# Designing a nanobody against a Paracoccus DUF5946 family protein

The target, a DUF5946 family protein from Paracoccus: MELHRRDLEAATTPRYAAVDCFCRRGAAGIGGARHDVSGPHNRECPLCGASDVGGLDGCRELFGALAEKEFSDASYFAFHRLTVDAYCLQHPEIYMISSKSAAAHLAAMCWSMEQGLTCNLHPRLKAFFDGPRKFARVQPPKPLHRGGFTISDMVLADTLDEYEAHSWTWARSAWGAWKDHWGLARQWVSEACGI

The starting nanobody, numbered sequentially along its chain: QVQLVESGGGSVQAGGSLRLSCAASGSTISSYTMGWYRQAPGKQRELVAAIYTDGKTYYADFVKGRFTISRDNAKNTVYLQMNSLKPEDTAVYYCKAKKFTRRSILNGDYYWGQGTQVTVSS

This is the structural model for those sequences.
């Protein structure tokens, strides 16, 4: 309880775990090219398959807007672990480039799915992935085979209750697509946290 | 401003079928993502199916294979064909229209219908 409370209190500050920084740096790195989204029918994301987002650039911009809402409202930030890991698992070419970043996102999602949601990355997982350990490469699912629930479905939420429900559905959908790596993710969580 | 009116709800025995309709007025739905949600007593409203402007669809795992969402832009109407109904499908079903903007993804233009009751008896 006290660790969970401190994690929640830390979530209201600008400092985040290294894993969170990976996704934030990727979002901040979206190019300056503007995409016209005024048309009624926009291109799908070529990585995750999100409908009507204006291609990969539009998908990344949409995720940036989602993250911006979360960072501005603590009630929404409570679900950031689910949304950031779901998005990264659906866009590994951008956010899981290194073996370490891939391992960190897989372990973080494993924790959320099997142990419970925390506002920030569990302190033991953070320490584990900030350390010098090297990690095996993982091969992601093919593009468009990374979960049927995407950011397009996520953004249909209009209330906090809908946001919560959609965040869990998104995370489960993305996690399910990585089932071949569940064993490895569990091993990393066990190694980091002694469970 | 878009107004949405659902119809086609009712009572049916398990294994039966119903077809819900969502008729829109005030604007064309061709530029809107359309969704069906449901809410059982004491439960949160949950997404059942969605159809995007490009024609792609999403289905929740609990209804996959049994329900089909479709759009008829000429009639300005969205349908939910529900087959192999189970008692667990008992709920009020709501139609939603949403149009995204890059500036306000969580506060974009959205409209709800009033809902139609579906009751599936065993």
């Amino acid at each position: 309880m006290e660790l969970h409370r401190r994690d929640l209190e830390a979530a209201t500050t600008p400092r985040y775990a290294a894993v969170d920084c990976f996704c934030r740096r990727g979002a901040a790195g979206i190019g300056g090219a503007r995409h016209d989204v005024s048309g009624p029918h926009n291109r799908e994301c070529p990585l995750c398959g999100a409908s009507d987002v204006g291609g990969l650039d539009g998908c990344r911009e949409l995720f940036g807007a989602l993250a911006e809402k979360e960072f501005s409202d603590a009630s929404y930030f409570a679900f950031h672990r689910l949304t950031v890991d779901a998005y990264c698992l659906q866009h590994p070419e951008i956010y899981m480039i290194s073996s370490k970043s891939a391992a960190a996102h897989l372990a973080a999602m494993c924790w959320s799915m099997e142990q419970g949601l925390t506002c920030n990355l569990h302190p033991r997982l953070k320490a584990f992935f900030d350390g010098p350990r090297k990690f095996a490469r993982v091969q992601p699912p093919k593009p468009l085979h990374r979960g049927g629930f995407t950011i397009s479905d996520m953004v249909l939420a209009d209330t906090l209750d809908e946001y919560e429900a959609h965040s869990w559905t998104w995370a489960r959908s993305a996690w399910g697509a990585w089932k071949d790596h569940w064993g490895l993710a569990r091993q990393w969580v066990s190694e980091a946290c002694g469970i | 401003q878009v107004q949405l009116v659902e119809s086609g709800g009712g009572s049916v025995q398990a294994g039966g079928s119903l077809r819900l309709s969502c008729a829109a007025s005030g604007s064309t739905i061709s530029s809107y993502t359309m969704g069906w949600y449901r809410q059982a007593p004491g439960k949160q409203r949950e997404l059942v199916a969605a159809i995007y402007t490009d024609g792609k669809t999403y289905y929740a795992d609990f209804v996959k294979g049994r329900f089909t969402i479709s759009r008829d832009n000429a009639k300005n109407t969205v349908y939910l064909q529900m087959n192999s109904l189970k008692p667990e499908d008992t709920a009020v079903y709501y139609c939603k229209a949403k149009k995204f903007t890059r500036r306000s993804i969580l506060n974009g233009d959205y409209y709800w219908g009033q809902g139609t009751q579906v009751t599936v008896s065993s």

Every structure and every verdict on binding here comes from computation rather than experiment.

## Ser31Asn/Leu106Ile

Is the Ser31Asn/Leu106Ile variant predicted to bind less or more avidly than the starting reference?

More avidly, so it becomes the reference. Binder position 31, in CDR1, makes no lasting contact either way. In CDR3, Leu106 rests against target Leu66, Lys69 and Tyr163, whereas isoleucine only grazes Ala65, Glu68 and Lys69. Any benefit may be indirect: binder Tyr37 gains a hydrogen bond to the target's Leu156 backbone.

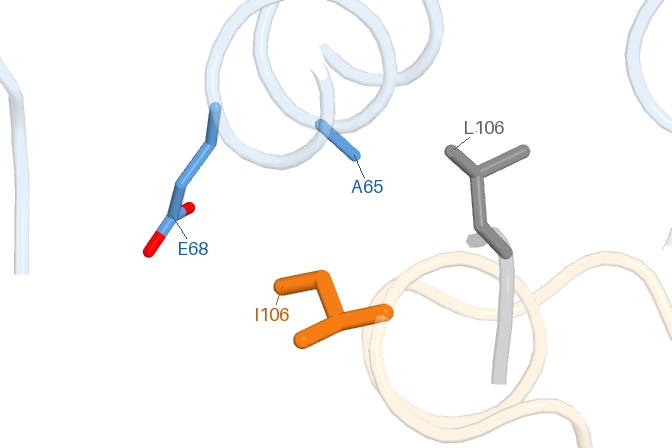
Leu106Ile near Ala65 and Glu68, with the old side chain gray, the new one orange and target residues blue. The close-ups each come from a single predicted structure, whose polar contacts are dashed; only those that persist from model to model count as bonds in the text.

## Tyr52Phe/Arg102His/Gly108Leu

Weaker or stronger in the model: the binder with Tyr52Phe/Arg102His/Gly108Leu?

Much weaker, with no reliable placement on the target. In the reference, CDR2's Tyr52 hydrogen-bonds to target Ser152 and Asp153, and CDR3's Arg102 pairs with target Glu68. The mutations remove a hydroxyl and a dependable positive charge while adding bulk at 108, so any could contribute.

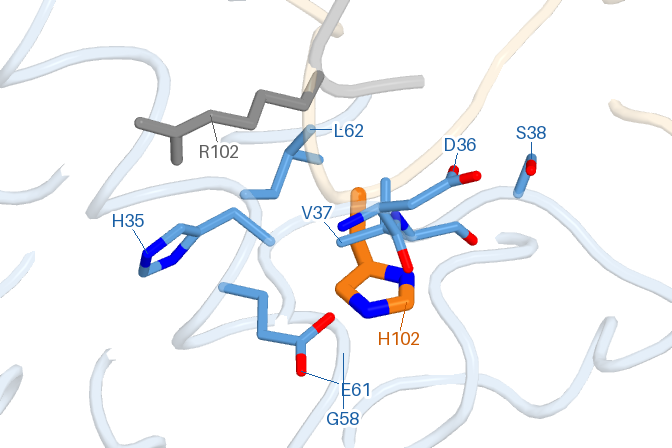
Arg102His, overlaid on the reference pose, near target Asp36, Val37 and Glu61.

## Ala50Ser/Asp54Thr/Arg102Lys

What would you expect if Ala50Ser/Asp54Thr/Arg102Lys were applied to the binder?

Expect weaker binding. The CDR2 changes do little locally: position 50 still just brushes the target, and 54 still touches target Asn42. Lys102 keeps arginine's charge but loses its salt bridge to target Glu68, possibly because lysine is shorter.

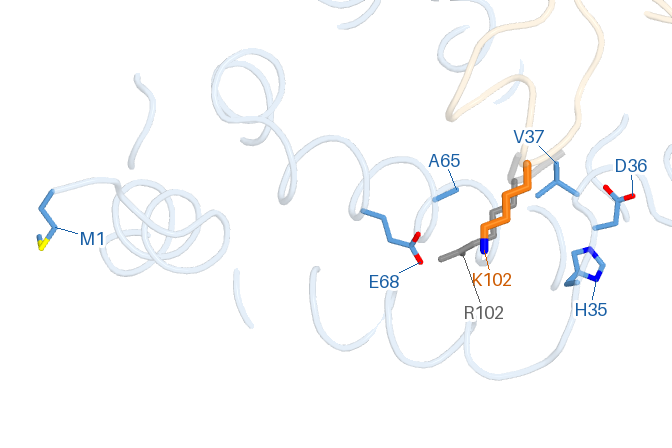
Arg102Lys beside target Ala65 and Glu68.

## Phe100Ala/Ile105Val

Compared with the reference, has the Phe100Ala/Ile105Val version improved in predicted binding?

No, it has declined. In CDR3, Phe100 covers target Ser152, Val155 and Leu156, which alanine does not reach. Val105 keeps target Ala65 and Val155 and trades Leu62 for Leu66, but loses a backbone hydrogen bond to Lys69. Reduced nonpolar coverage may be the cost in this pose.

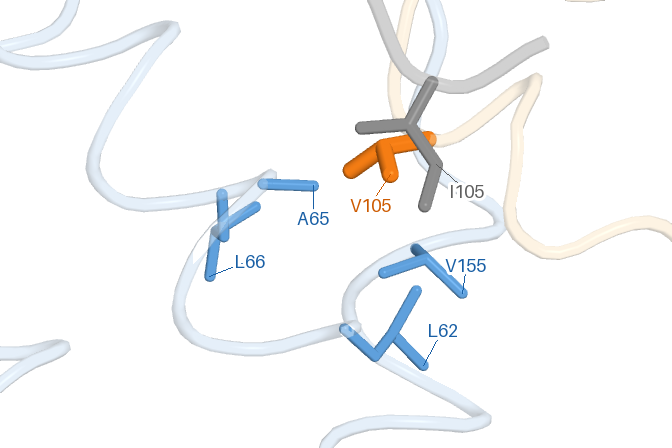
Ile105Val among target Leu62, Ala65, Leu66 and Val155.

## Tyr52Ser/Ser104Thr

If we make Tyr52Ser/Ser104Thr, do we lose predicted affinity?

Yes, it falls. Binder Ser52 only skims target Ser51 and Asp52, giving up tyrosine's hydrogen bonds to Ser152 and Asp153. Position 104 in CDR3 has no persistent contact either way, so those bonds are the likelier explanation here.

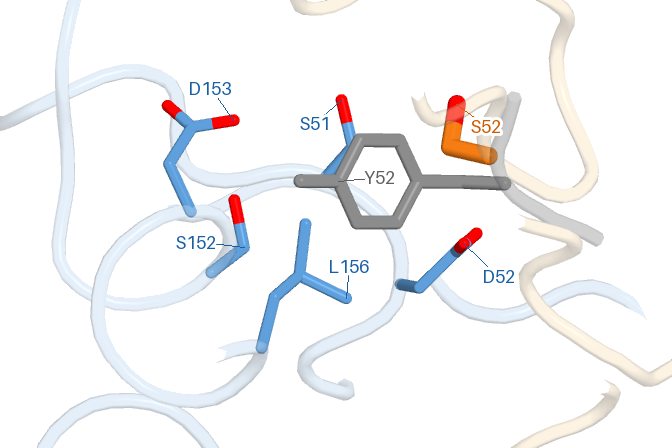
Tyr52Ser near target Ser51, Asp52 and Asp153.

## Thr101Ile/Ile105Leu

Should the Thr101Ile/Ile105Leu variant bind less or more avidly than the reference?

Less avidly, by prediction. Both CDR3 positions disengage: 101 leaves target Ser38, and 105 leaves Leu62, Ala65, Val155 and Lys69. Leucine is as hydrophobic as isoleucine but branches differently, so shape may matter, though the mutation at 101 could also displace the loop.

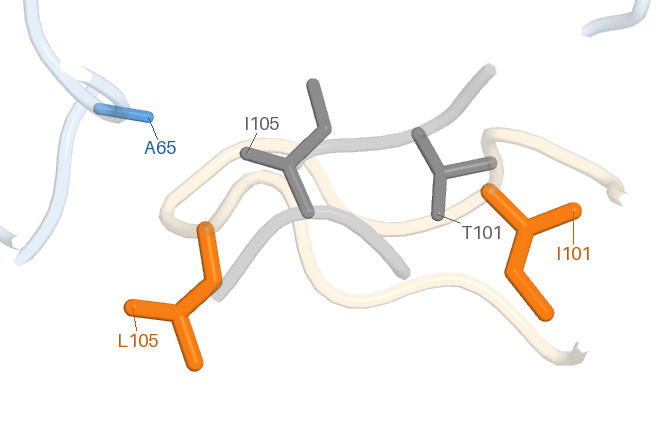
Ile105Leu and Thr101Ile, with the old binder overlaid on the new pose and target Ala65 drawn.

## Lys98Arg/Ile105Val/Ile106Thr

Is modelled binding weaker or stronger with Lys98Arg/Ile105Val/Ile106Thr?

Far weaker, and no convincing complex emerges. In the reference, CDR3's Lys98 lies against target Leu156, hydrogen-bonds to the Val155 backbone and pairs with Asp158. Arginine's broader tip may fit poorly there, while the other mutations trim nonpolar surface. Their effects cannot be separated.

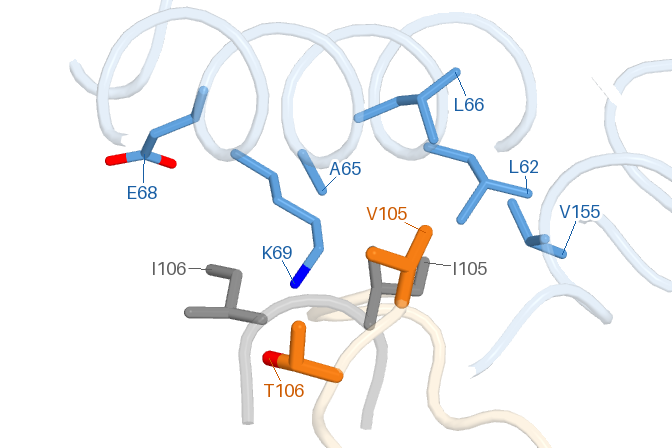
Ile105Val and Ile106Thr near target Ala65, Leu66 and Lys69.

## Tyr52Ile/Gly108His

What should we expect from Tyr52Ile/Gly108His?

Expect much weaker binding, with no trustworthy pose. Isoleucine cannot supply Tyr52's side-chain hydrogen bonding, and histidine adds bulk where binder Gly108 just brushes target Asp158. The earlier loss with Leu108 is consistent with crowding, but that variant also changed position 52.

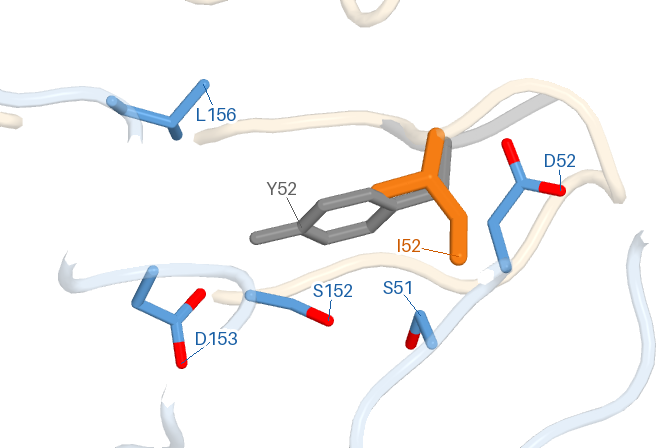
Tyr52Ile, overlaid on the reference pose, near target Ser152 and Asp153.

## Thr33Ile/Arg102Ala

Does Thr33Ile/Arg102Ala improve computed binding over the reference?

No, it declines sharply. In CDR1, Ile33 keeps threonine's contact with target Leu156 and adds Val155, but binder Phe100 loses its hold on Leu156. Ala102 cannot form arginine's salt bridge to target Glu68. The extra nonpolar contact apparently fails to offset these losses.

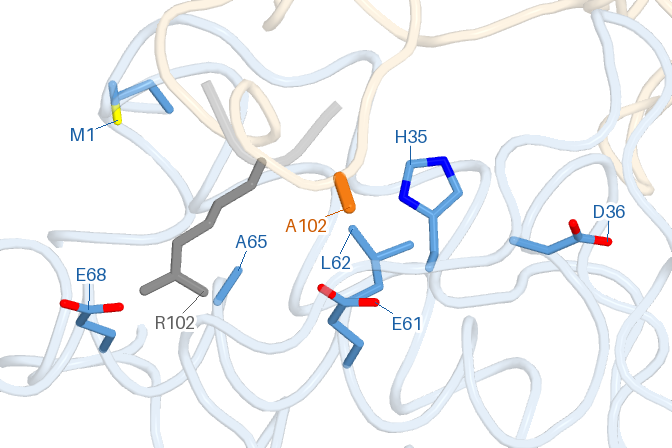
Arg102Ala near target Glu61, Ala65 and Glu68.

## Lys99Asp/Ser104Thr/Ile105Val

Does making Lys99Asp/Ser104Thr/Ile105Val cost predicted affinity?

No, we gain a great deal, and this becomes the reference. CDR3 positions 99 and 104 have no stable contacts before or after, while Val105 trades target Leu62 for Leu66 and keeps Ala65 and Val155. The pose shifts, giving hydrogen bonds from binder Thr33 to target Asp52 and from binder Asp54 to target Ser51.

Thr104 and Val105 both appeared in losing variants, so Asp99 or the combination may be reshaping the loop. Direct contacts alone do not explain the gain.

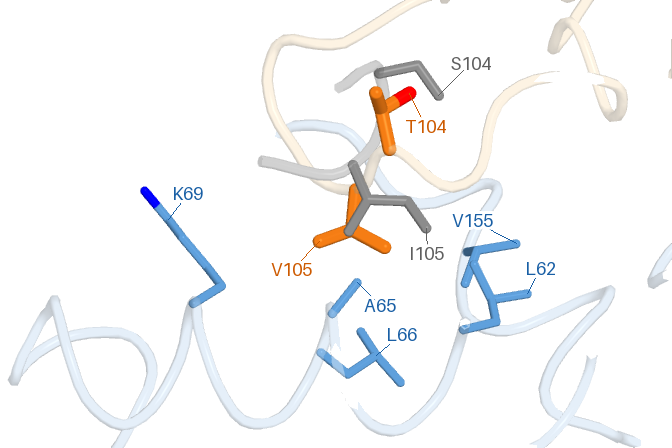
Ile105Val and Ser104Thr, with target Ala65, Leu66 and Val155.

## Ile29Val/Asp99Lys/Val105Ile

Is the Ile29Val/Asp99Lys/Val105Ile variant expected to bind less or more avidly?

Far less avidly. Binder positions 29, in CDR1, and 99 stay out of steady contact, and Ile105 returns to target Leu62. Binder Lys98 regains its salt bridge to target Asp158, but binder Thr33, Tyr52 and Thr53 all lose contacts with target Asp52. This supports a role for Asp99, Val105 or both, although Ile29Val clouds the comparison.

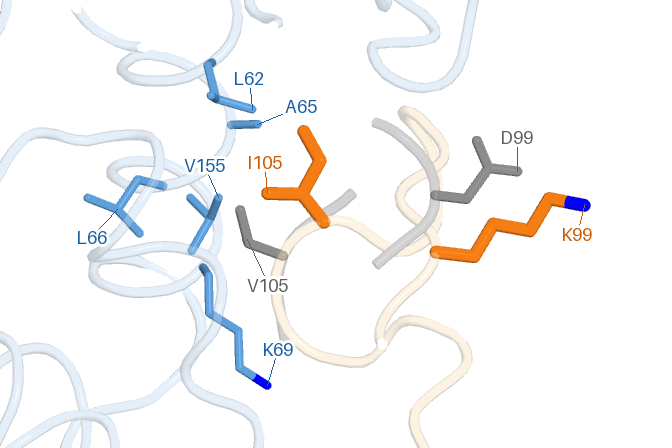
Val105Ile and Asp99Lys, with target Leu62, Ala65 and Leu66.

## Tyr52Ser/Phe100Ala

Weaker or stronger, by prediction: the binder with Tyr52Ser/Phe100Ala?

Stronger, making this the reference. Binder Ser52 gives up the hydrogen bonds to target Asp153. Phe100, which in the shifted pose touches target His41, Asn42 and Asp52, keeps only Asp52 as alanine. Binder Asn31 gains a hydrogen bond to target His41.

Both mutations were in losing variants before the shift. Smaller side chains may now let the loops settle better, so a mutation's value seems to depend on its surroundings.

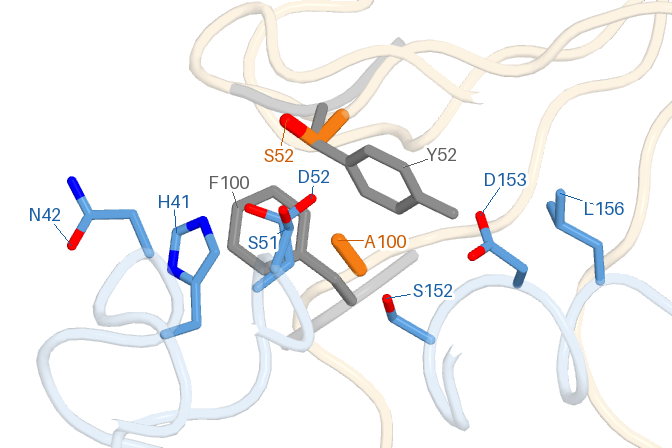
Tyr52Ser and Phe100Ala near target His41, Asp52 and Asp153.

## Thr101Met/Ile106Phe

What would you expect on applying Thr101Met/Ile106Phe?

Expect weaker binding. Binder Ile106 now nestles against target Lys69, Tyr76, Asp158 and Tyr163, and phenylalanine reaches nothing new. Met101 still touches target His41 but loses threonine's backbone-to-backbone hydrogen bond with Val37. Threonine's branched side chain may help hold that backbone in place.

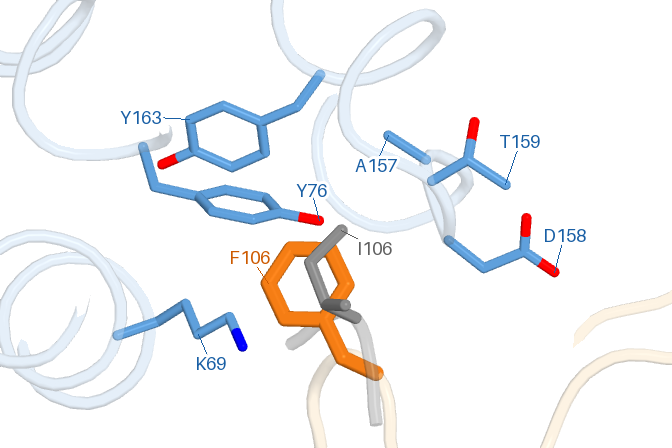
Ile106Phe among target Lys69, Tyr76, Asp158 and Tyr163.

## Thr53Val/Tyr58Lys/Arg103Gln

Set against the reference, is predicted binding improved by Thr53Val/Tyr58Lys/Arg103Gln?

No, it drops steeply, leaving no credible binding mode. In the reference, CDR2's Thr53 hydrogen-bonds to target Asp52, and binder Tyr58 lies against target Gly148, Phe149 and Asp153. CDR3's Arg103 pairs with target Glu61. A hydroxyl, a ring and a charge disappear together, so none can be singled out.

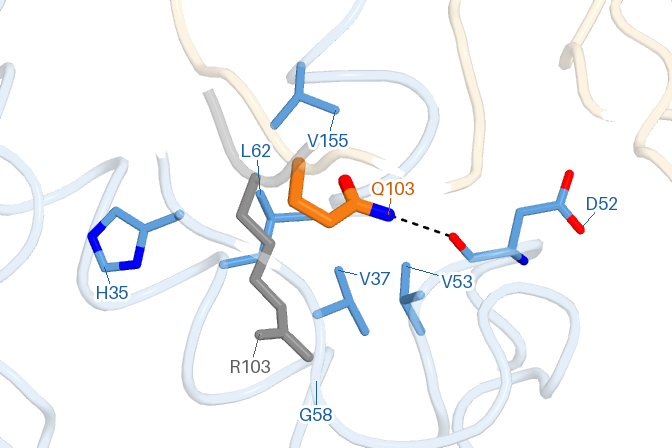
Arg103Gln near target Val37, Gly58 and Leu62.

## Lys98Leu/Ile106Trp

If we make Lys98Leu/Ile106Trp, does computed affinity fall?

Yes, greatly. Binder Leu98 retains lysine's contacts with target Val155 and Leu156. Trp106 keeps target Tyr163 and gains Leu66 and a hydrogen bond to the Ala157 backbone, but leaves Lys69, Tyr76 and Asp158. Binder Arg103 also loses its salt bridge to target Glu61, suggesting that the bulky ring may displace CDR3. Removing positive charge near an acidic surface could contribute too.

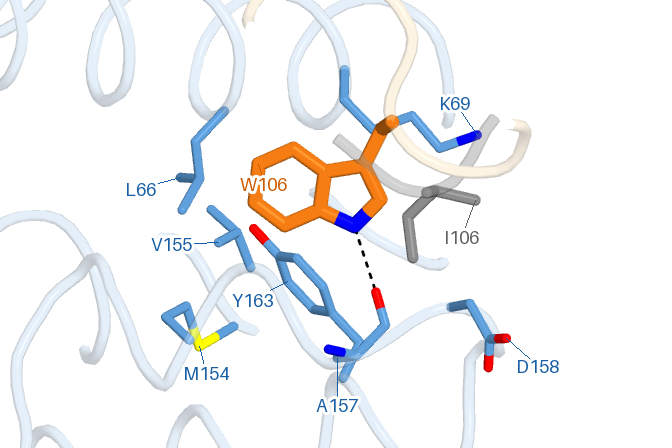
Ile106Trp near target Leu66, Ala157 and Tyr163.

## Thr53Ser/Val105Met/Ile106Glu

Is the Thr53Ser/Val105Met/Ile106Glu variant predicted to bind less or more avidly?

About equally, so the reference stays. Binder Ser53 preserves the hydrogen bonds to target Asp52. Glu106 loses isoleucine's contacts, while the longer Met105 keeps target Leu66 and Lys69, drops Ala65 and reaches Val155 and Tyr163. Methionine may be compensating for its neighbor.

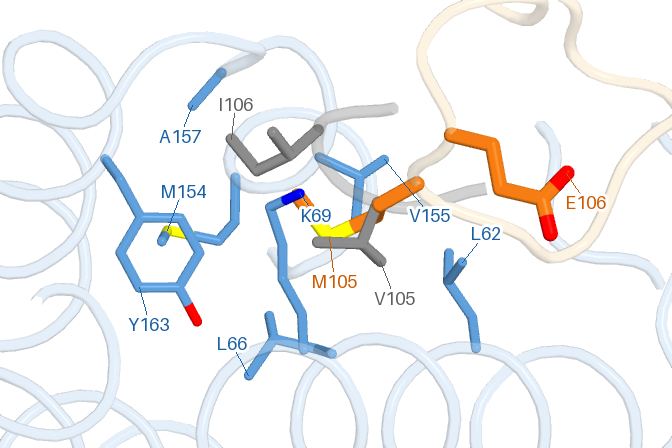
Val105Met and Ile106Glu near target Leu66, Lys69 and Tyr163.

## What the target wants from a binder

The best design carries Ser31Asn/Tyr52Ser/Lys99Asp/Phe100Ala/Ser104Thr/Ile105Val/Leu106Ile. Its interface is confidently modelled, and it is predicted to bind far better than the start.

Its sequence: QVQLVESGGGSVQAGGSLRLSCAASGSTISNYTMGWYRQAPGKQRELVAAISTDGKTYYADFVKGRFTISRDNAKNTVYLQMNSLKPEDTAVYYCKAKDATRRTVINGDYYWGQGTQVTVSS

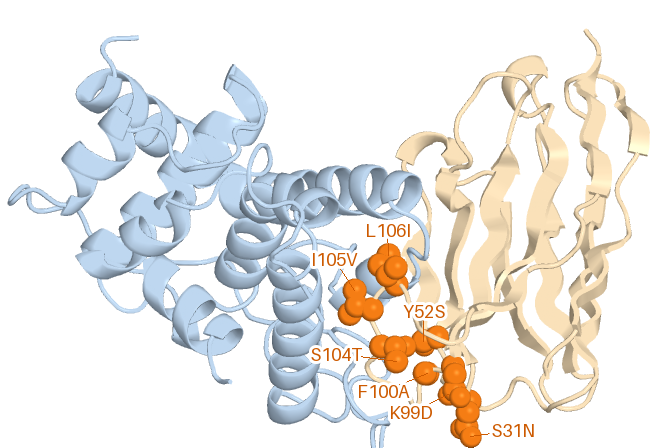
The final complex, with the target pale blue, the binder pale orange and side chains that differ from the start as orange spheres.

The predictions favor positive binder residues facing the target's acidic ones: Lys96 with Asp158 and Glu162, Arg102 with Asp36, and Arg103 with Glu61. They also favor hydroxyls at binder positions 33 and 53 for target Asp52, with Asn31 and Thr101 meeting target His41 and the Val37 backbone.

Moderately sized nonpolar residues at binder 105 and 106 suit the target's helical surface around Leu66, Lys69 and Tyr163. Binder Lys98 and Tyr110 cover target Leu156, while binder Tyr58 rests on target Phe149. In the final pose, the models prefer small residues at binder 52 and 100, together with the combination of Asp99, Thr104 and Val105.

The predictions argue against aromatic rings at binder 106, bulk at 108, and replacing Lys98, Thr101 or either arginine. Each of these was tried only alongside other mutations, so the warnings are provisional.